The target was the omega subunit of DNA-directed RNA polymerase from Lactobacillales. Its binding site was a largely helical surface, rich in hydrophobic side chains and bordered by loops carrying polar and charged groups.

Target sequence: MLLEPSLDRLMDRIDSQYSLVMLAAKRAHQLDEAEDLADERLLDHYKSERNIGKALEEIESGDLVIDSSKLKGE

Starting antibody Fv: VH: EVQLVQSGAEVKKPGSSVKVSCKASGGSFRRHIYSWVRQAPGQGLEWMGAILLILDATNYAQKFQGRVTITADESTSTAYMELSSLRSEDTAVYYCARPPRRYNPDHYWGQGTLVTVSS VL: NFMLTQPHSVSESPGKTVTISCTRSSGSISSNYVQWYQQRPGSAPTTVIYEDNKRASGVPDRFSGSIDSSSNSASLTISGLKTEDEADYYCQSLDSSDIEFIFGGGTKLTVL

A model of the two together, with the target as the first chain:
Amino acid sequence: MLLEPSLDRLMDRIDSQYSLVMLAAKRAHQLDEAEDLADERLLDHYKSERNIGKALEEIESGDLVIDSSKLKGE
Amino acid sequence: EVQLVQSGAEVKKPGSSVKVSCKASGGSFRRHIYSWVRQAPGQGLEWMGAILLILDATNYAQKFQGRVTITADESTSTAYMELSSLRSEDTAVYYCARPPRRYNPDHYWGQGTLVTVSS
Amino acid sequence: NFMLTQPHSVSESPGKTVTISCTRSSGSISSNYVQWYQQRPGSAPTTVIYEDNKRASGVPDRFSGSIDSSSNSASLTISGLKTEDEADYYCQSLDSSDIEFIFGGGTKLTVL
Repeated sequence: MLLEPSLDRLMDRIDSQYSLVMLAAKRAHQLDEAEDLADERLLDHYKSERNIGKALEEIESGDLVIDSSKLKGE
Repeated sequence: EVQLVQSGAEVKKPGSSVKVSCKASGGSFRRHIYSWVRQAPGQGLEWMGAILLILDATNYAQKFQGRVTITADESTSTAYMELSSLRSEDTAVYYCARPPRRYNPDHYWGQGTLVTVSS
Repeated sequence: NFMLTQPHSVSESPGKTVTISCTRSSGSISSNYVQWYQQRPGSAPTTVIYEDNKRASGVPDRFSGSIDSSSNSASLTISGLKTEDEADYYCQSLDSSDIEFIFGGGTKLTVL
């Protein structure tokens, strides 16, 4: 049982921990700016109260992704 | 071959701002993360933040939130770090770095830029 | 946030093996990858280990990284010490709650 997103599950979705950081930061900012969070949510339920934790959960579930071709180079 | 070349040393007054540049050679500038790390004299390394242009994403350490702005110009392959409201404890060498990705173990660091804040 | 604690200094003779520890103050060291950096006097840092135990390009195989969950620590081990290994060494890991990277305080390695 995960009390927070596991590194192993997150790294199944993304090609570096730095890329994970950048995606999570961008997503958390989007959630911070939303006036109606219900319209912006990708999951029905979140364990985290903080938007950065919610972003990590969306990445772990696979509902928030990066096109891997954008990250592997030219 | 990739190199990160930073702008020259600067002397600044308290309360002012500094903007340090980091020019990357090689291709694929917008697909790489560029991070900033500083080191006060005789002290350790401190992470400040990073940018990834292809995602239009920036991330800052809490300590610098509100004072640091990291930007990049794809046309010149240059990343920038601007630190505002300078104080004497901001005196440090500022480094840019390009961290690795899966399947690319290459890591690059700029030569460092000394910023001195004195009254 | 957490702290990463390293010994202030370590020393060892050429040809011998040294281990530099990096202990996480709260939360598990296994929660996020650990990186190791080398900084020779007057020079920029270079990356030696990333993702706990992977060597960066150009780093000799006598450098290795490991994780010990029972002591909540990471270690950098350098075998066959050479005088050129004399440098400061920093560990680093991600604080995923604030999504920022934390450096250890650094260890000065002296090679006799």

Every structure and every effect on binding described here was predicted by computer, not measured. Numbering is sequential along each chain. Antibody residues are marked heavy or light, and unmarked residues belong to the target.

At the start, heavy I33, heavy P99 and light F101 surrounded Y18, while heavy CDR2 covered M22. Heavy R102 hydrogen-bonded to the backbone of M11, I14 and D15. Each variant was made from the current lead, initially this starting design.

## Variant 1

The mutations were I to F at heavy position 51, R to K at heavy 102, and L to S at light 94. The variant was a poorer predicted binder, with no reliable pose. Lysine cannot reproduce arginine's array of hydrogen bonds, and serine offers less surface than the leucine that had rested on Q17 and V21. Either loss may have mattered.

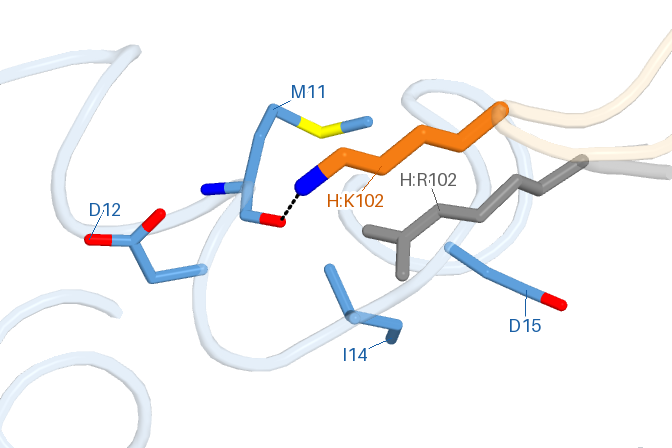
R to K at heavy position 102, with the old side chain gray, the new one orange, and target M11, D12, I14 and D15 blue. Dashes in these pictures mark polar contacts in a single prediction; the discussion ignores those that don't recur across predictions.

## Variant 2

Combining R to I at heavy position 102 with S to Y at light 30 gave a poorer predicted binder. Its placement was uncertain, but an isoleucine side chain cannot donate hydrogen bonds to the backbone of M11 and I14. The tyrosine also added bulk where serine had only grazed L7.

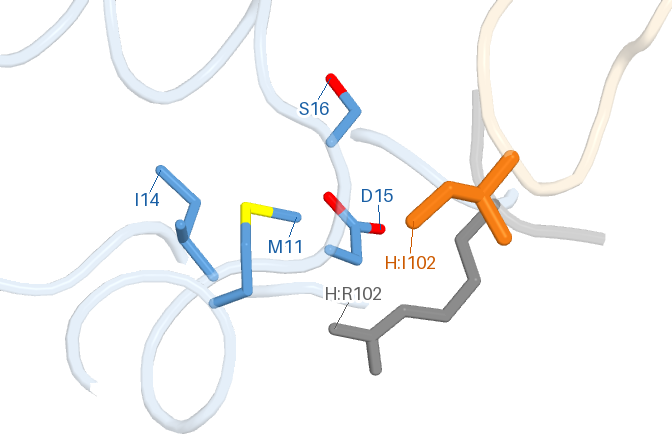
R to I at heavy position 102, beside target M11, I14, D15 and S16.

## Variant 3

With S to K at heavy position 28 and Q to L at light 92, the antibody was a poorer predicted binder. The original residues had merely brushed E74 and Y18, respectively. No dependable pose emerged, and such faint contacts did not explain the decline.

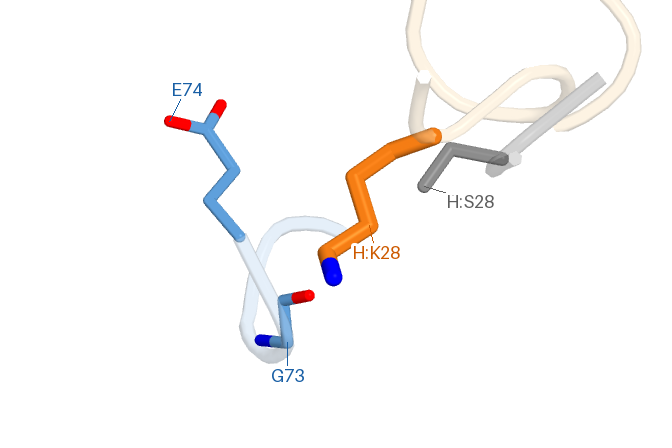
S to K at heavy position 28, near target G73 and E74.

## Variant 4

This variant carried S to N at heavy position 28, R to K at heavy 102, and Y to V at light 33. It was a comparable predicted binder and was not kept. The tyrosine had lain against L7, M11 and Q17, so losing it along with the arginine might have seemed costly. Without a trustworthy pose, the tolerance remained unexplained.

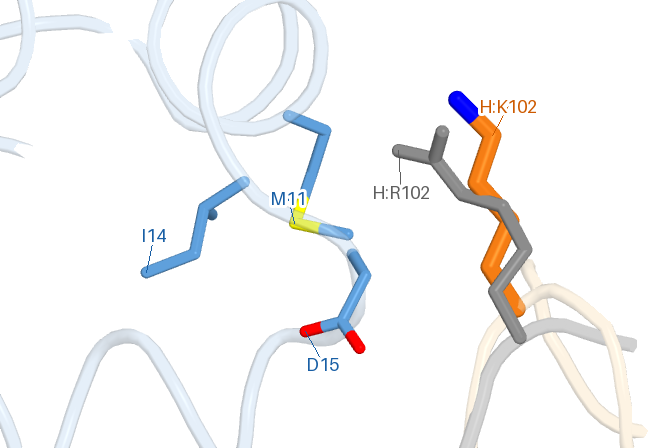
R to K at heavy position 102, with target M11, I14 and D15.

## Variant 5

S to M at heavy position 35, R to F at heavy 102, and F to V at light 101 produced a poorer predicted binder that could not be placed with confidence. The serine had made no lasting target contact. Plausible costs were the loss of arginine's hydrogen-bond donors and of the light-chain ring that had covered Y18 and V21.

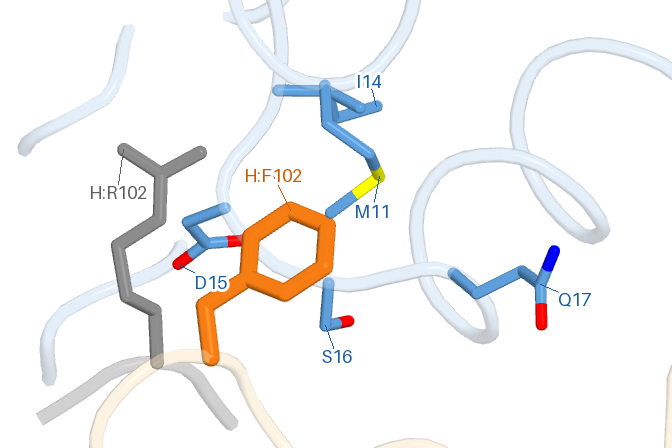
R to F at heavy position 102, overlaid on the current lead's pose near target M11 and I14 to Q17.

## Variant 6

The heavy chain received I to A at position 33, P to L at 99, and R to L at 102. The result was a poorer predicted binder of uncertain orientation. Alanine probably could not span Y18 and M22 as isoleucine had, and leucine lacked arginine's polar tip. The effect of replacing the proline beside Y18 could not be separated from these.

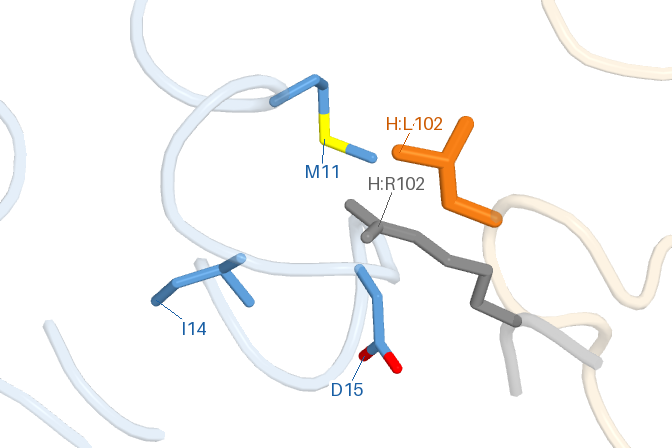
R to L at heavy position 102, beside target M11, I14 and D15.

## Variant 7

R to N at heavy position 101 was paired with S to I at light 96. This was a far better predicted binder, and it became the current lead.

Light I96 settled against L56, which serine had scarcely reached, suggesting a gain from burying nonpolar surface. Heavy N101 gave up arginine's hydrogen bond to the L71 backbone and only skimmed the target. Elsewhere, light Q35 gained a hydrogen bond to Q17, heavy R31 gained one to the K72 backbone, and light I99 met A24. Heavy R102 lost its backbone bonds, so they appeared dispensable in this pose. Neither mutation was tested alone.

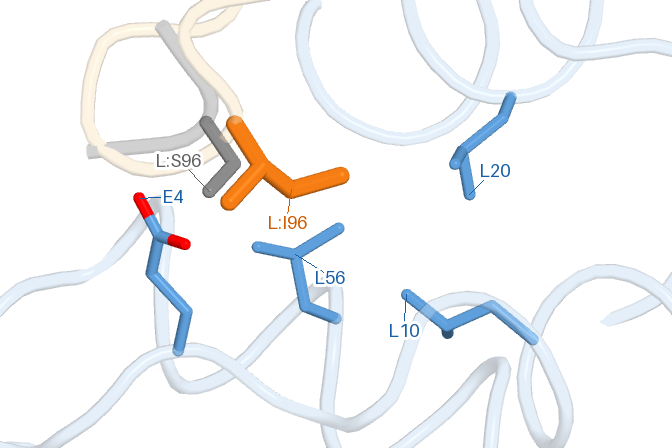
S to I at light position 96, among target E4, L10, L20 and L56.

## Variant 8

I to V at heavy position 33 and N to R at heavy 101 yielded a similar predicted binder, and the current lead stood. Valine preserved the contacts with Y18 and M22, and arginine formed a salt bridge with D15. Losses elsewhere may have offset that gain, as heavy R31 released K72 and heavy N59 left V21.

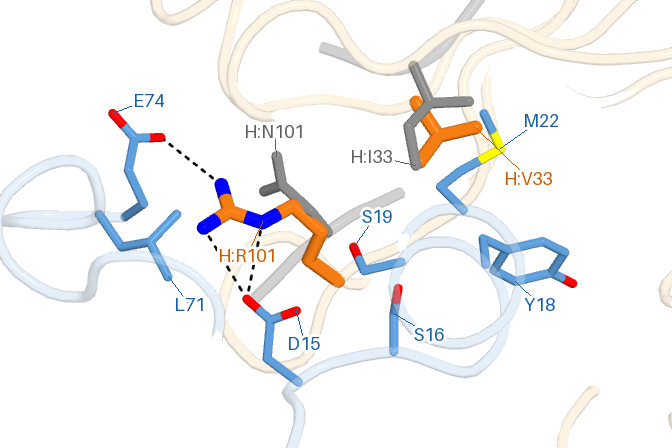
I to V at heavy position 33 and N to R at heavy 101, with target residues including D15, Y18 and M22.

## Variant 9

L to M at heavy position 55, P to F at heavy 100, and Y to L at light 33 made a poorer predicted binder. Methionine added contact with L23, phenylalanine stayed on Y18, and heavy R102 recovered its backbone bonds. Light L33, however, touched only L7, whereas tyrosine had also covered M11 and Q17. That smaller footprint may have outweighed the gains.

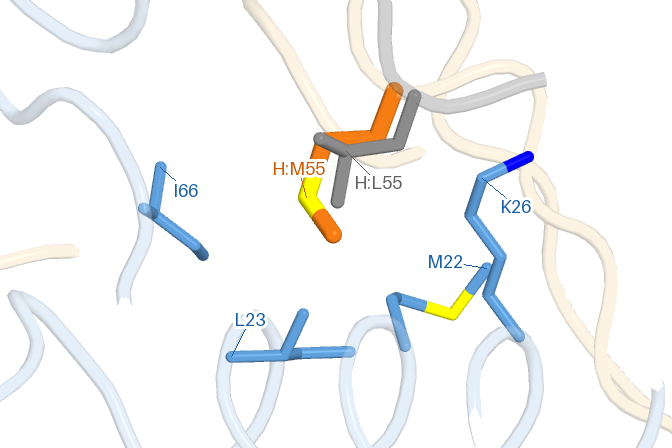
L to M at heavy position 55, beside target M22, L23, K26 and I66.

## Variant 10

The mutations R to F at heavy position 31, D to E at light 95, and D to T at light 98 left the antibody a poorer predicted binder. Each had a plausible polar cost. Phenylalanine still leaned on K70 but could not hydrogen-bond to the backbone of K70 and K72. Glutamate brought negative charge close to E4, and threonine abolished the salt bridge with R50.

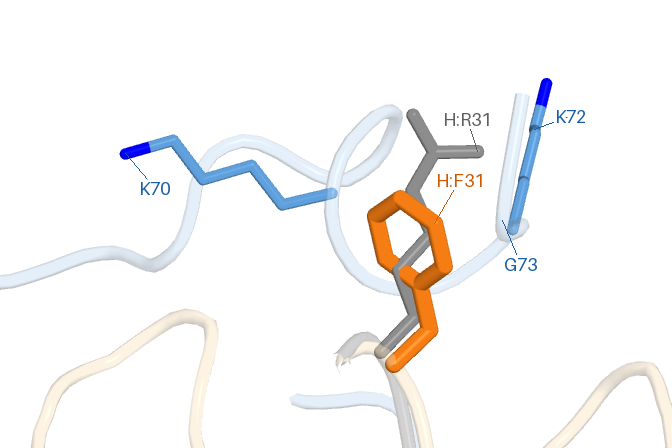
R to F at heavy position 31, near target K70, K72 and G73.

## Variant 11

In the heavy chain, I to V at position 33 was joined by L to I at 55 and P to L at 99. A better predicted binder resulted, and all three mutations were carried forward.

Heavy I55 kept the contact with I66 and the backbone hydrogen bond to K26 while also engaging M22 and L23. Heavy V33 and heavy L99 both remained on Y18. The pose shifted, bringing heavy L52 onto S19 and heavy I54 from K70 to I66, while heavy R31 lost its bonds to K70 and K72. A closer hydrophobic fit was a reasonable explanation for the combined gain.

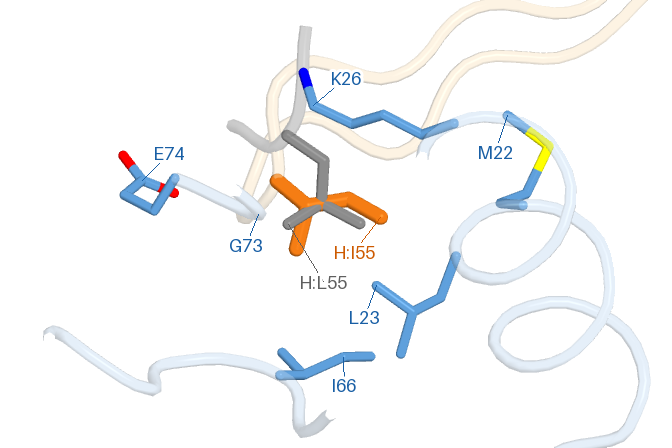
L to I at heavy position 55, with target residues including M22, L23, K26 and I66.

## Variant 12

N to F at heavy position 59, Y to L at light 33, and Q to R at light 92 gave a far poorer predicted binder with no credible pose. Phenylalanine may have crowded M22, where asparagine had fitted, and arginine may have forced a bulky charge in beside Y18. The tyrosine ring that had covered L7 and Q17 was also gone.

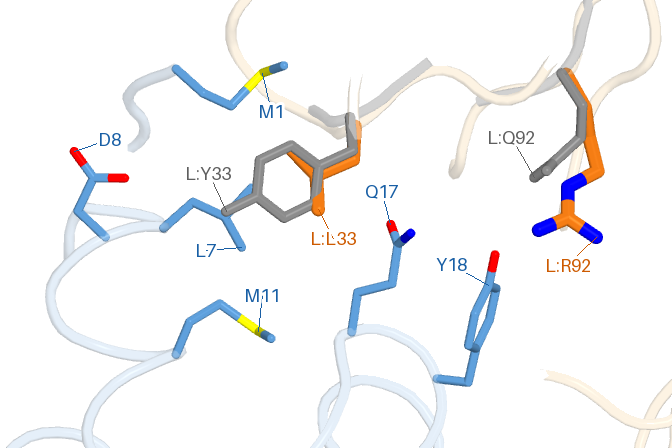
Y to L at light position 33 and Q to R at light 92, overlaid on the current lead's pose near target L7, M11, Q17 and Y18.

## Variant 13

Heavy CDR3 took N to R at position 101, Y to N at 103, and H to E at 107. The variant proved a better predicted binder and replaced the current lead.

Where asparagine had simply touched D15, arginine formed a salt bridge with it and also reached S16. The backbone of heavy P100 gained a hydrogen bond to S16. Heavy position 103 had no persistent contact before or after, and heavy E107 gave up histidine's hydrogen bond to Y18. The charge pair may have helped, but it had brought no net gain in variant 8, so the surrounding mutations probably mattered too.

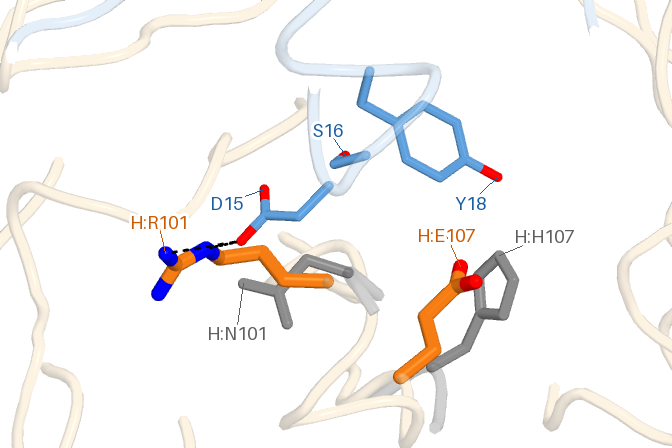
N to R at heavy position 101 and H to E at heavy 107, with target D15, S16 and Y18.

## Variant 14

After R to I at heavy position 30 and N to V at heavy 59, the antibody was about as good a predicted binder as before, and neither mutation was retained. Valine took over asparagine's contact with M22, and the arginine had hardly reached L71. A few neighboring contacts, with L71, I66 and K26, disappeared without evident cost.

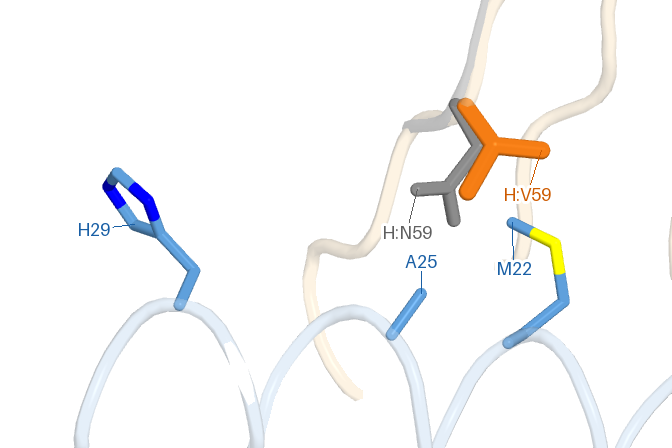
N to V at heavy position 59, beside target M22, A25 and H29.

## Variant 15

The heavy mutations T to A at position 58, P to K at 105, and E to H at 107 made for a poorer predicted binder. None of these positions had much target contact, which suggested an indirect effect, perhaps on loop shape. Consistent with that, heavy D56 and heavy P100 lost their backbone hydrogen bonds to K26 and S16, and heavy A57 left M22.

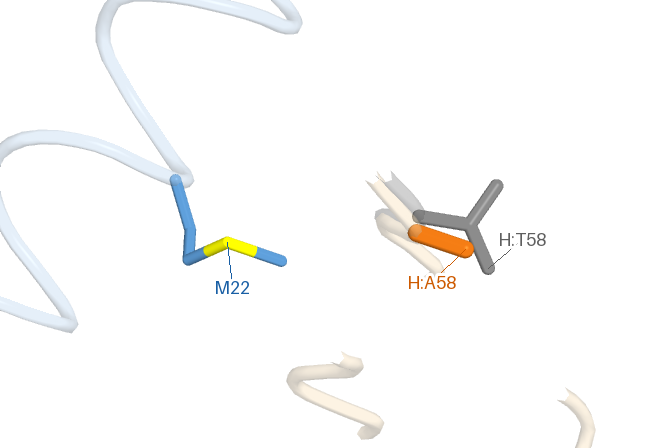
T to A at heavy position 58, near target M22.

## Variant 16

V to A at heavy position 33 came with R to L at heavy 102. The variant was a far poorer predicted binder and could not be reliably positioned. Valine had bridged Y18 and M22, and in the current lead arginine was again bonded to the backbone of M11, I14 and D15. As in variant 6, thinner packing and missing donors were both likely costs.

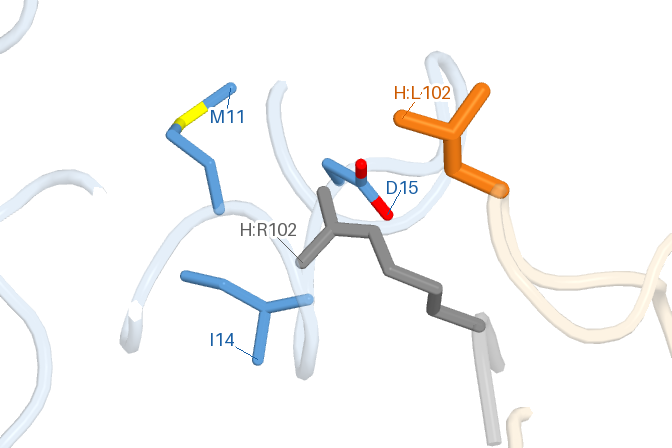
R to L at heavy position 102, with target M11, I14 and D15.

## The resulting design

Variant 13 was the best overall, a far better predicted binder than the start, with a confidently modelled interface. It carried S to I at light position 96 and, in the heavy chain, I to V at 33, L to I at 55, P to L at 99, Y to N at 103, and H to E at 107. Heavy position 101 had returned to arginine.

Final sequence: VH: EVQLVQSGAEVKKPGSSVKVSCKASGGSFRRHVYSWVRQAPGQGLEWMGAILLIIDATNYAQKFQGRVTITADESTSTAYMELSSLRSEDTAVYYCARLPRRNNPDEYWGQGTLVTVSS VL: NFMLTQPHSVSESPGKTVTISCTRSSGSISSNYVQWYQQRPGSAPTTVIYEDNKRASGVPDRFSGSIDSSSNSASLTISGLKTEDEADYYCQSLDISDIEFIFGGGTKLTVL

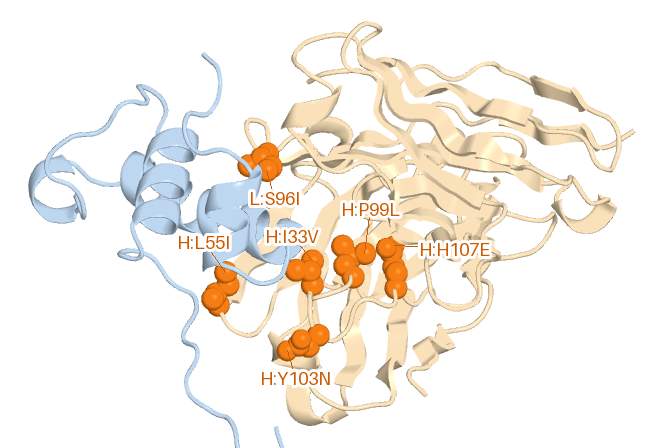
The final complex, with the target pale blue, the antibody pale orange, and side chains that differ from the start as orange spheres.

The predictions favored nonpolar cover for the target's helices: aliphatic side chains at heavy 33, 52, 55 and 99 around Y18, M22 and L23, and isoleucine at light 96 against V21 and L56. Aromatic rings at light 33 and 101 completed that surface. At the rim, the favored design paired heavy R101 with D15 and light D98 with R50, while heavy R102 donated hydrogen bonds to the target backbone and light Q35 bonded to Q17.

Because mutations always came in groups, the warnings were tentative. The predictions argued against alanine at heavy 33, leucine at light 33, replacing light Q92, removing the partner of R50, and extending an acid toward E4. They also favored keeping arginine at heavy 102, since every variant with a hydrophobic residue there was a poorer predicted binder.